The target is a UPF0033 domain-containing protein from Betaproteobacteria, possibly a single domain of it: MRLVRTVDCLGAMCPRPQLLTLKVLGEVEPGDVIEVVSDNPTAVEGFPALAQTLYCTHLATIRSGDSWQIYLRKGL

The starting binder is a nanobody: QVQLVESGGGLVQAEGSLRLSCLVSGDDFGDYLAGWYRQAPGKQREFVARINSNGRTSYADSVRGRFTISKDNSKKTLYLQMGSLQPEDTAVYYCRLAEYDLYWGQGTQVTVSS

In silico complex, binder last:
Amino acid sequence: MRLVRTVDCLGAMCPRPQLLTLKVLGEVEPGDVIEVVSDNPTAVEGFPALAQTLYCTHLATIRSGDSWQIYLRKGL
Amino acid sequence: QVQLVESGGGLVQAEGSLRLSCLVSGDDFGDYLAGWYRQAPGKQREFVARINSNGRTSYADSVRGRFTISKDNSKKTLYLQMGSLQPEDTAVYYCRLAEYDLYWGQGTQVTVSS
């Protein structure tokens, strides 16, 4: 899987993770995959539902130590 | 174009210390989410530490308290200070920059003897 962007959400409190993700989605093409890196468990928990609202497919959430990587594919 | 060159690896005795460096060529070093990963023989590459543009850090549980990630934007260099090293820390260590295009270094070997 080739990622085109990583969204740096370390230290970000809601709603910044959501806003940063929306910004980066505006900069990529449909079908592209982005990685969101967050250490905010509340934000991480909300990303599958957010992806649906933003016309993205939530591909995975992976925990690595005290942070998570969330993978989204941009829809049409 | 971004290139990454790791250095500072070597052979060290258990309980010893090493500092890894990753020199980054490119204009936007400070904008990247930067990190270190490692791969031991026969294992998959695993996350070690990362630092973002604001200096916020994150560590794998296995290294927290022993390793410190840092960077120097003026020197375009990412560092990993490794303390209290154990044989299980033996691996090839890779630096990574991730924000626009995903970039990896060639790796530097760290070997910890008992």

Residues are numbered sequentially along each chain, without an antibody numbering scheme. The site covers target strands bearing Arg5, Thr6, Asp8, Glu35, Val37, Ser64 and Ser67, along with loop residues including Leu3, Leu10, Gly11, Asp39 and Asp66. The nanobody meets it with its three CDR loops and part of its framework. All structures and outcomes here are computed, not measured, and real binding may differ.

We begin by changing the binder's Leu33 to Trp. This CDR1 leucine rests against the target's Asp8 and Val37. The variant comes out far behind the starting design in the prediction, with no reliable pose. The indole ring is probably too big for the space.

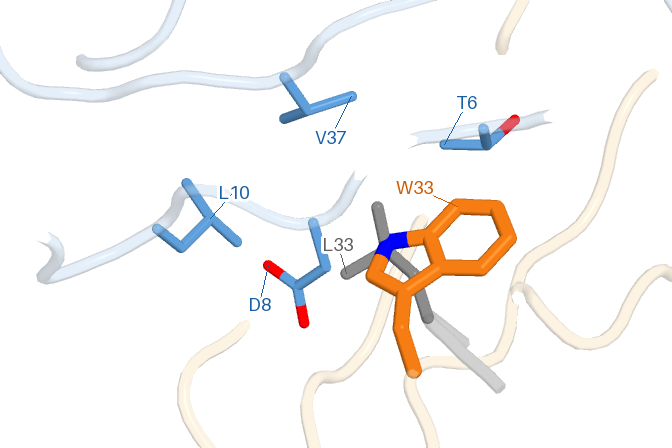
Leu33 to Trp near the target's Asp8 and Val37, with the old side chain gray, the new one orange and target residues blue. The close-ups each come from a single predicted structure, whose polar contacts are dashed; some don't hold up in repeat predictions, and the text doesn't count them.

In CDR2, Ser58 hydrogen-bonds to the target's Asp66 and Ser67. Changing Ser58 to Gln is computed to be unfavorable, and the binder's placement becomes uncertain. Glutamine may overshoot serine's partners without finding good replacements.

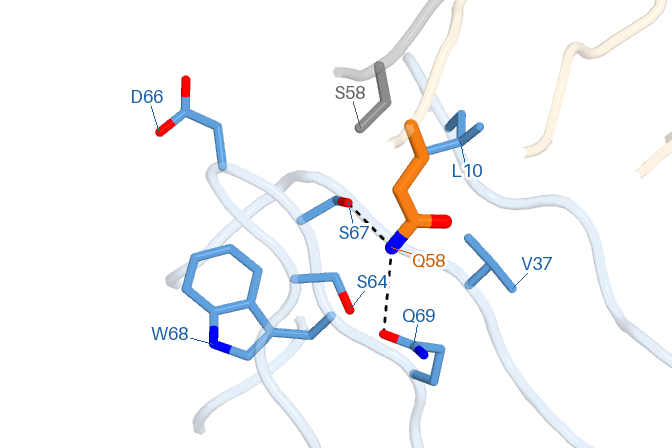
Ser58 to Gln near the target's Asp66 and Ser67.

Next is Asn52 to Tyr, also in CDR2. The asparagine lies against the target's Asp8 and Leu10, hydrogen-bonding to Asp8 and to the Leu10 backbone. The predicted loss is large, and no dependable complex emerges. A bulky ring is unlikely to reproduce a small amide's close-range bonds.

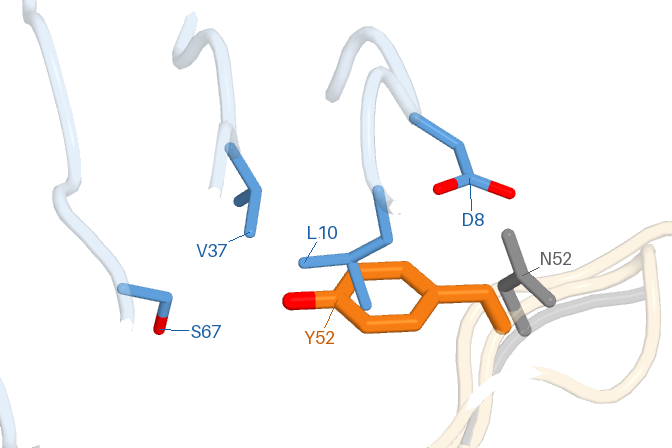
Asn52 to Tyr, overlaid on the earlier pose near the target's Asp8 and Leu10.

Asn52 to Asp keeps the shape of the side chain that bonds to Asp8 and Leu10. It underperforms badly in silico, again without a trustworthy pose. Aspartate cannot donate hydrogen bonds from its side chain and would put negative charge beside Asp8, so both size and chemistry seem to matter here.

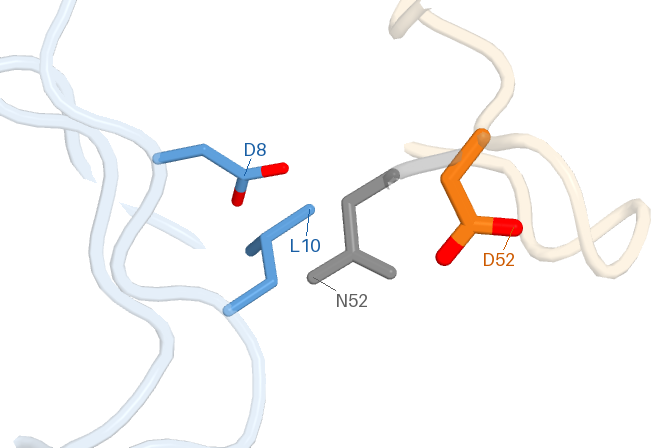
Asn52 to Asp near the target's Asp8 and Leu10.

Leu33 to Glu returns to the side chain touching Asp8 and Val37. This is computed to be strongly unfavorable, and the docking is unresolved. A carboxylate would be a poor neighbor for both an acid and a hydrophobic valine. With the tryptophan result, this suggests a need for a nonpolar residue of moderate size.

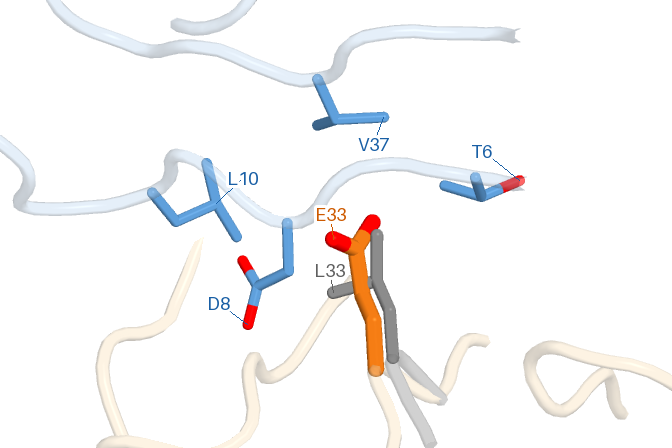
Leu33 to Glu, overlaid on the earlier pose near the target's Asp8 and Val37.

Now take Ser58 to Arg, replacing the hydroxyl that bonds to Asp66 and Ser67. The variant comes out far ahead in the prediction and becomes the running best. Arg58 lies along the target's Leu10, Asp39, Asp66 and Ser67 and forms a salt bridge with Asp39, while the binder's Arg50 gains contact with Gln69. Length combined with positive charge, which glutamine lacks, probably suits this acidic patch.

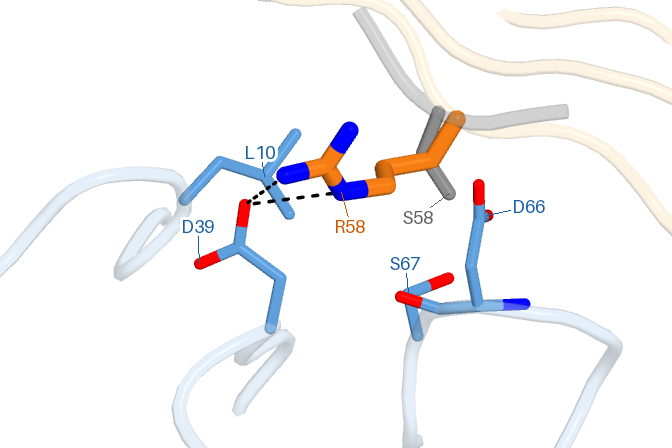
Ser58 to Arg near the target's Leu10, Asp39, Asp66 and Ser67.

In the running best, CDR3 residue Glu99 only grazes the target's Arg5 and Thr6. Changing Glu99 to Gln gives a predicted gain, and the mutation is carried forward alongside Arg58. The backbone of Gln99 hydrogen-bonds to Arg5. The side chain's effect is likely indirect: removing a negative charge near the target's Asp8 may let the loop settle.

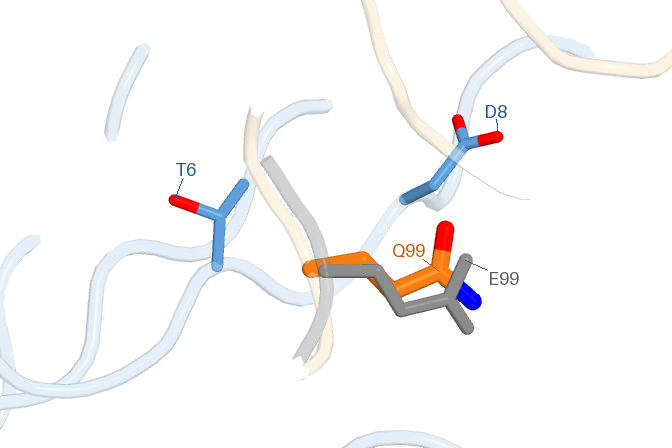
Glu99 to Gln near the target's Thr6 and Asp8.

Arg50 to Met alters a CDR2 residue that touches the target's Leu10, Val37 and Gln69 and hydrogen-bonds to Ser67 and Gln69. It falls far behind the running best in the prediction. Methionine keeps the Leu10 and Val37 contacts but loses the hydrogen bonds. Elsewhere, the binder's Tyr59 loses its backbone-to-backbone bond with Asp66, and Leu102 leaves Arg5. Hydrophobic contact alone appears insufficient.

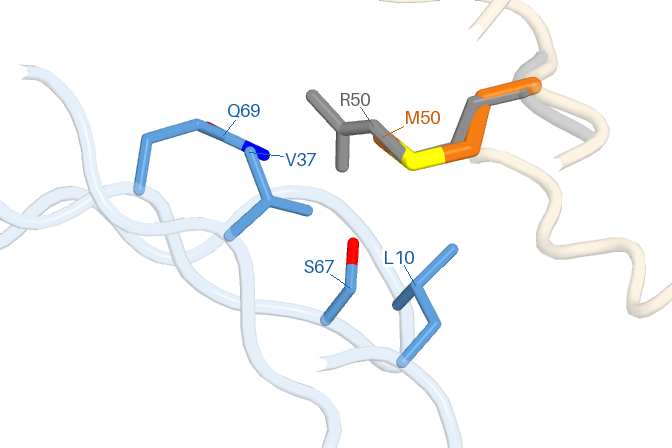
Arg50 to Met near the target's Leu10, Val37, Ser67 and Gln69.

Arg50 to Gln puts a shorter polar group in place of the one bonding to Ser67 and Gln69. The result is a large predicted loss. Gln50 hardly reaches Val37, and the binder's Leu33 loses contact with that residue. Arg58 takes up contacts with Val37, Ser67 and Gln69 but abandons Asp39, suggesting that one arginine cannot do both jobs.

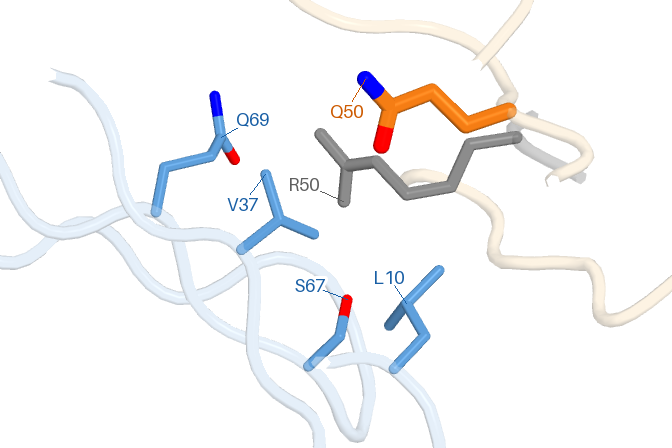
Arg50 to Gln near the target's Leu10, Val37, Ser67 and Gln69.

Arg58 to Asn replaces the salt-bridge partner of Asp39. This variant strongly underperforms in silico. Asparagine still touches Leu10, Asp66 and Ser67 and hydrogen-bonds to Asp66, but misses Asp39. Arg50 also loses Gln69, and Tyr59 its backbone-to-backbone bond, so Arg58 may help seat its neighbors.

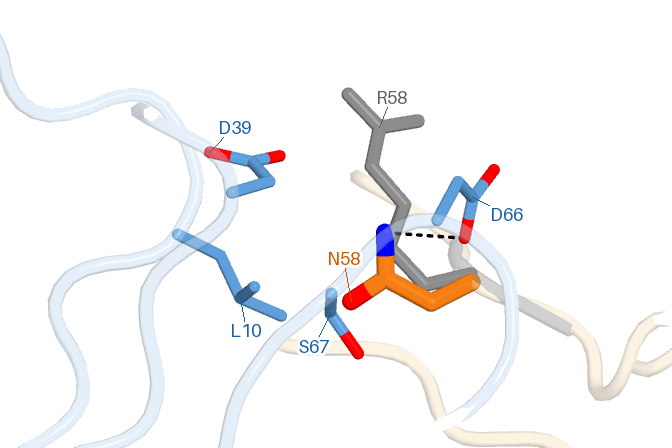
Arg58 to Asn near the target's Leu10, Asp39, Asp66 and Ser67.

Arg58 to Tyr places a ring where arginine spans Leu10, Asp39, Asp66 and Ser67. It is computed to be highly unfavorable, with no settled pose. Bulk without flexibility or positive charge is apparently no substitute.

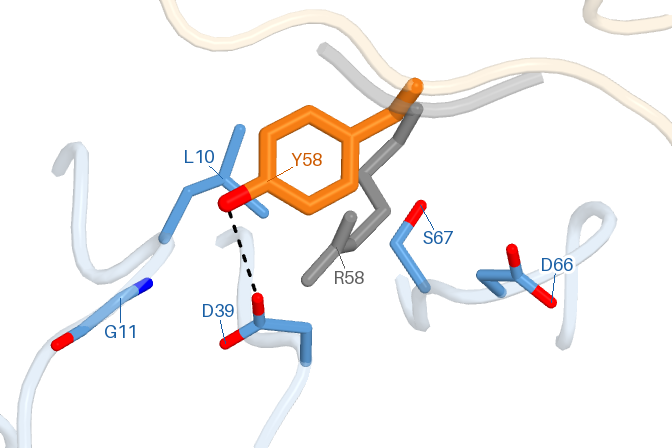
Arg58 to Tyr near the target's Leu10, Asp39, Asp66 and Ser67.

In CDR3, Arg96 forms a salt bridge with the target's Glu35. Changing Arg96 to Tyr leaves the variant far behind in the prediction, and its position on the target is unclear. Losing the charge pair is a plausible cause, though the ring may also fit poorly.

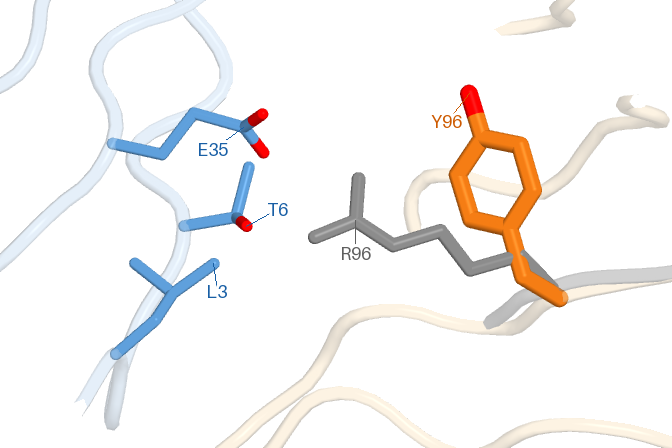
Arg96 to Tyr, overlaid on the earlier pose near the target's Thr6 and Glu35.

Arg50 to Val shortens the side chain reaching Leu10, Val37, Ser67 and Gln69. It underperforms in silico. Valine merely brushes Leu10, while the binder's Tyr100 gains a backbone hydrogen bond to Arg5 and Leu102 loses its contact there. Like methionine and glutamine, it fails to bond to Ser67 and Gln69, a likely shared cause. The contacts do not clearly explain why it costs less than they do.

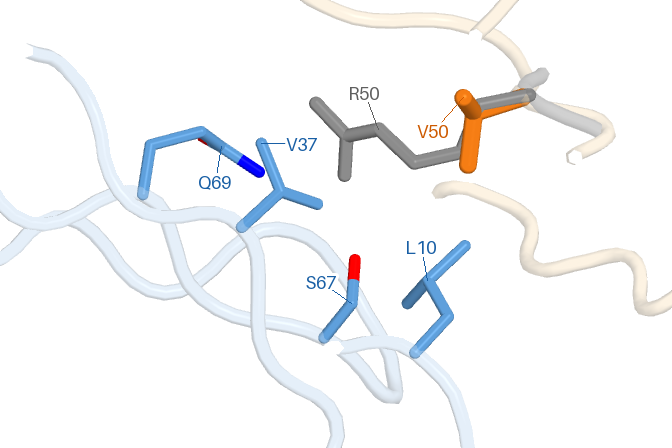
Arg50 to Val near the target's Leu10, Val37, Ser67 and Gln69.

Tyr59 to Asn changes a CDR2 residue that hydrogen-bonds to the target's Asp66 through its main chain. The outcome is a predicted loss. Asn59 keeps a bond to Asp66, but the backbone-to-backbone one disappears. The tyrosine ring may help hold this stretch of chain in place.

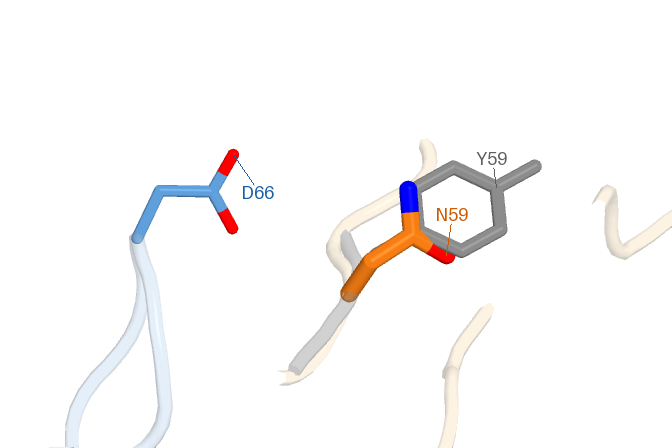
Tyr59 to Asn near the target's Asp66.

Arg58 to Asp reverses the charge facing Asp39 and Asp66. The variant comes out well behind in the prediction, by a large margin. Aspartate hydrogen-bonds to Ser67 and the Asp66 backbone, but the salt bridge is gone, as are Tyr59's bonds to Asp66 and Arg50's bond to Gln69. Repulsion from the acidic patch probably adds to the cost.

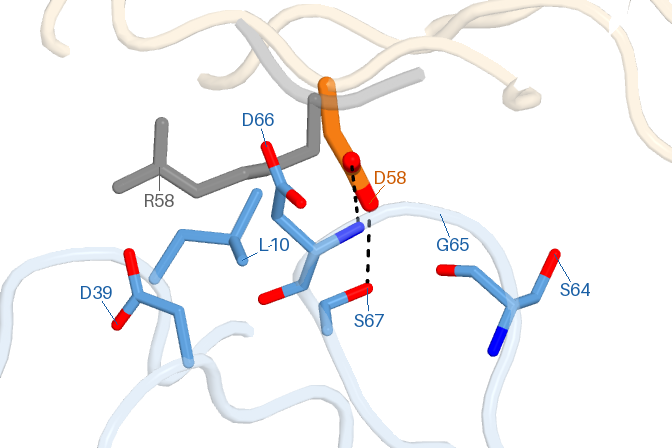
Arg58 to Asp near the target's Asp39, Asp66 and Ser67.

Arg56, in CDR2, covers the target's Leu10 and Gly11 and pairs with Asp39. Changing Arg56 to Gly brings a large predicted loss and no credible pose. Glycine removes both the packing and the charge and may loosen the loop, and these effects cannot be separated here.

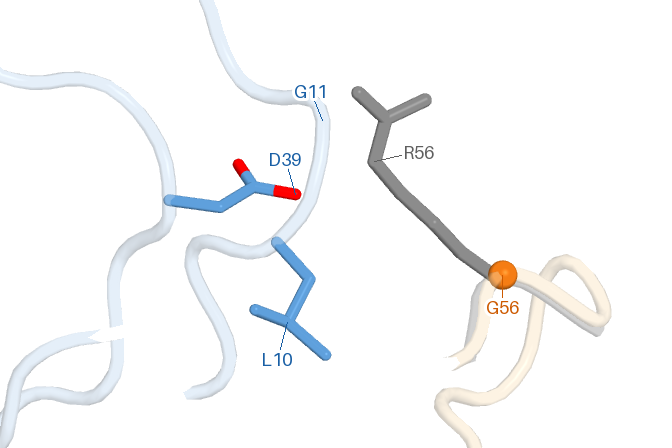
Arg56 to Gly, overlaid on the earlier pose near the target's Leu10, Gly11 and Asp39.

Gln99 to Asp alters the residue whose backbone bonds to Arg5. It is computed to be unfavorable. Asp99 makes only faint contact with Arg5 and Thr6, and Arg50 loses its hydrogen bond to Gln69. The resemblance to Glu99 supports the idea that negative charge is unwelcome here.

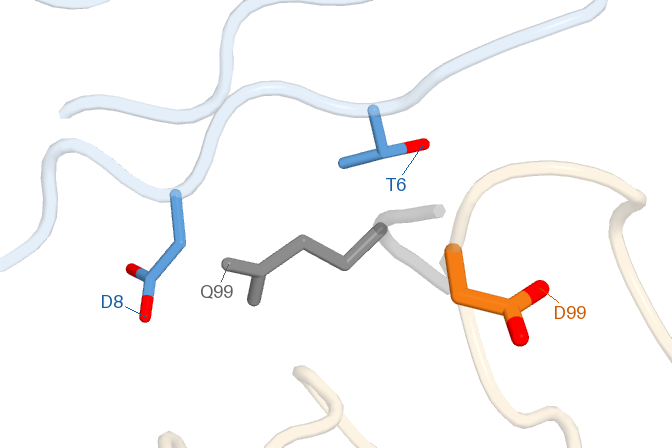
Gln99 to Asp near the target's Thr6 and Asp8.

The next variant combines two CDR3 mutations, Asp101 to Asn and Leu102 to Ile. Asp101 has no lasting target contact, while Leu102 lies against the target's Leu3, Val4 and Arg5. The pair outperforms the running best in silico, and both are kept. Asn101 also stays clear of the target, and Ile102 touches Leu3 and Arg5 but not Val4. These contacts do not explain the gain, and neither mutation can be credited alone.

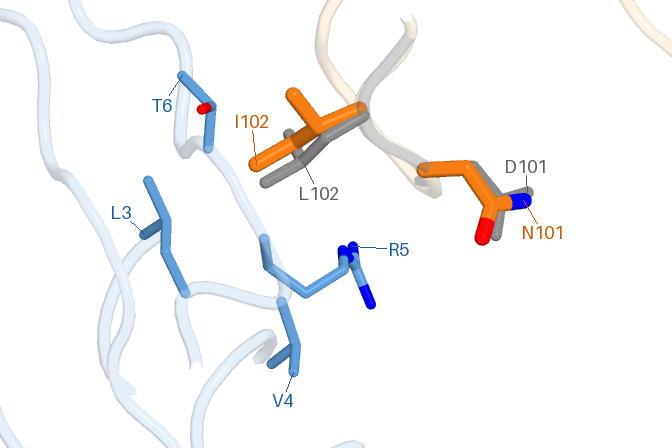
Asp101 to Asn and Leu102 to Ile, with the target's Leu3, Val4, Arg5 and Thr6.

Tyr59 to Glu revisits the residue whose main chain bonds to Asp66. The variant comes out behind in the prediction. Glu59 only skims the target's Ser64, Gly65 and Asp66, and the hydrogen bonds are lost. As with asparagine, removing the ring may unsettle the backbone, and repulsion from Asp66 could contribute.

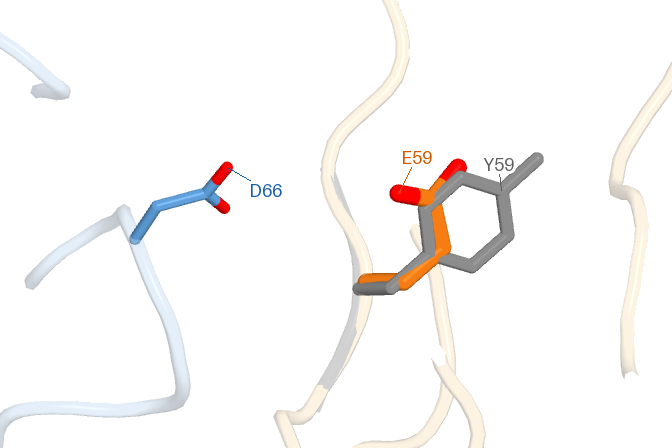
Tyr59 to Glu near the target's Asp66.

The best design overall carries Ser58 to Arg, Glu99 to Gln, Asp101 to Asn and Leu102 to Ile. It comes out far ahead of the start in the prediction, with a confidently modelled interface. Its sequence is: QVQLVESGGGLVQAEGSLRLSCLVSGDDFGDYLAGWYRQAPGKQREFVARINSNGRTRYADSVRGRFTISKDNSKKTLYLQMGSLQPEDTAVYYCRLAQYNIYWGQGTQVTVSS

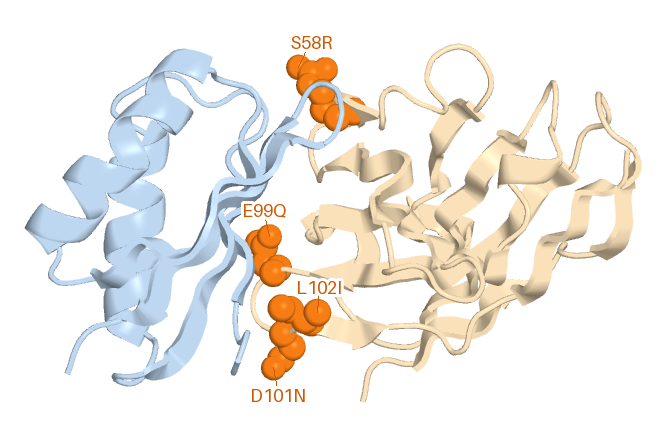
The final complex, with the target pale blue, the binder pale orange and side chains that differ from the start as orange spheres.

Against this target, the predictions favor long, positively charged side chains at the center of the interface. The binder's Arg58 pairs with the target's Asp39, Arg96 pairs with Glu35, and Arg50 lies across Leu10 and Val37 while bonding to Ser67 and Gln69. Arg56 is also worth keeping, although in the final model it covers Leu10 and Gly11 without its earlier salt bridge. The framework's Arg64 and Phe47 meet Asp66 and Ser64, respectively, but are untested.

Around the arginines, the predictions favor a medium-sized nonpolar residue at binder position 33, a small neutral amide at 52, tyrosine at 59 and neutral glutamine at 99. Asn101 and Ile102 are supported only as a pair. They disfavor acidic side chains at 33, 52, 58, 59 and 99, aromatic rings at 33, 52, 58 and 96, and every tested replacement of an interface arginine.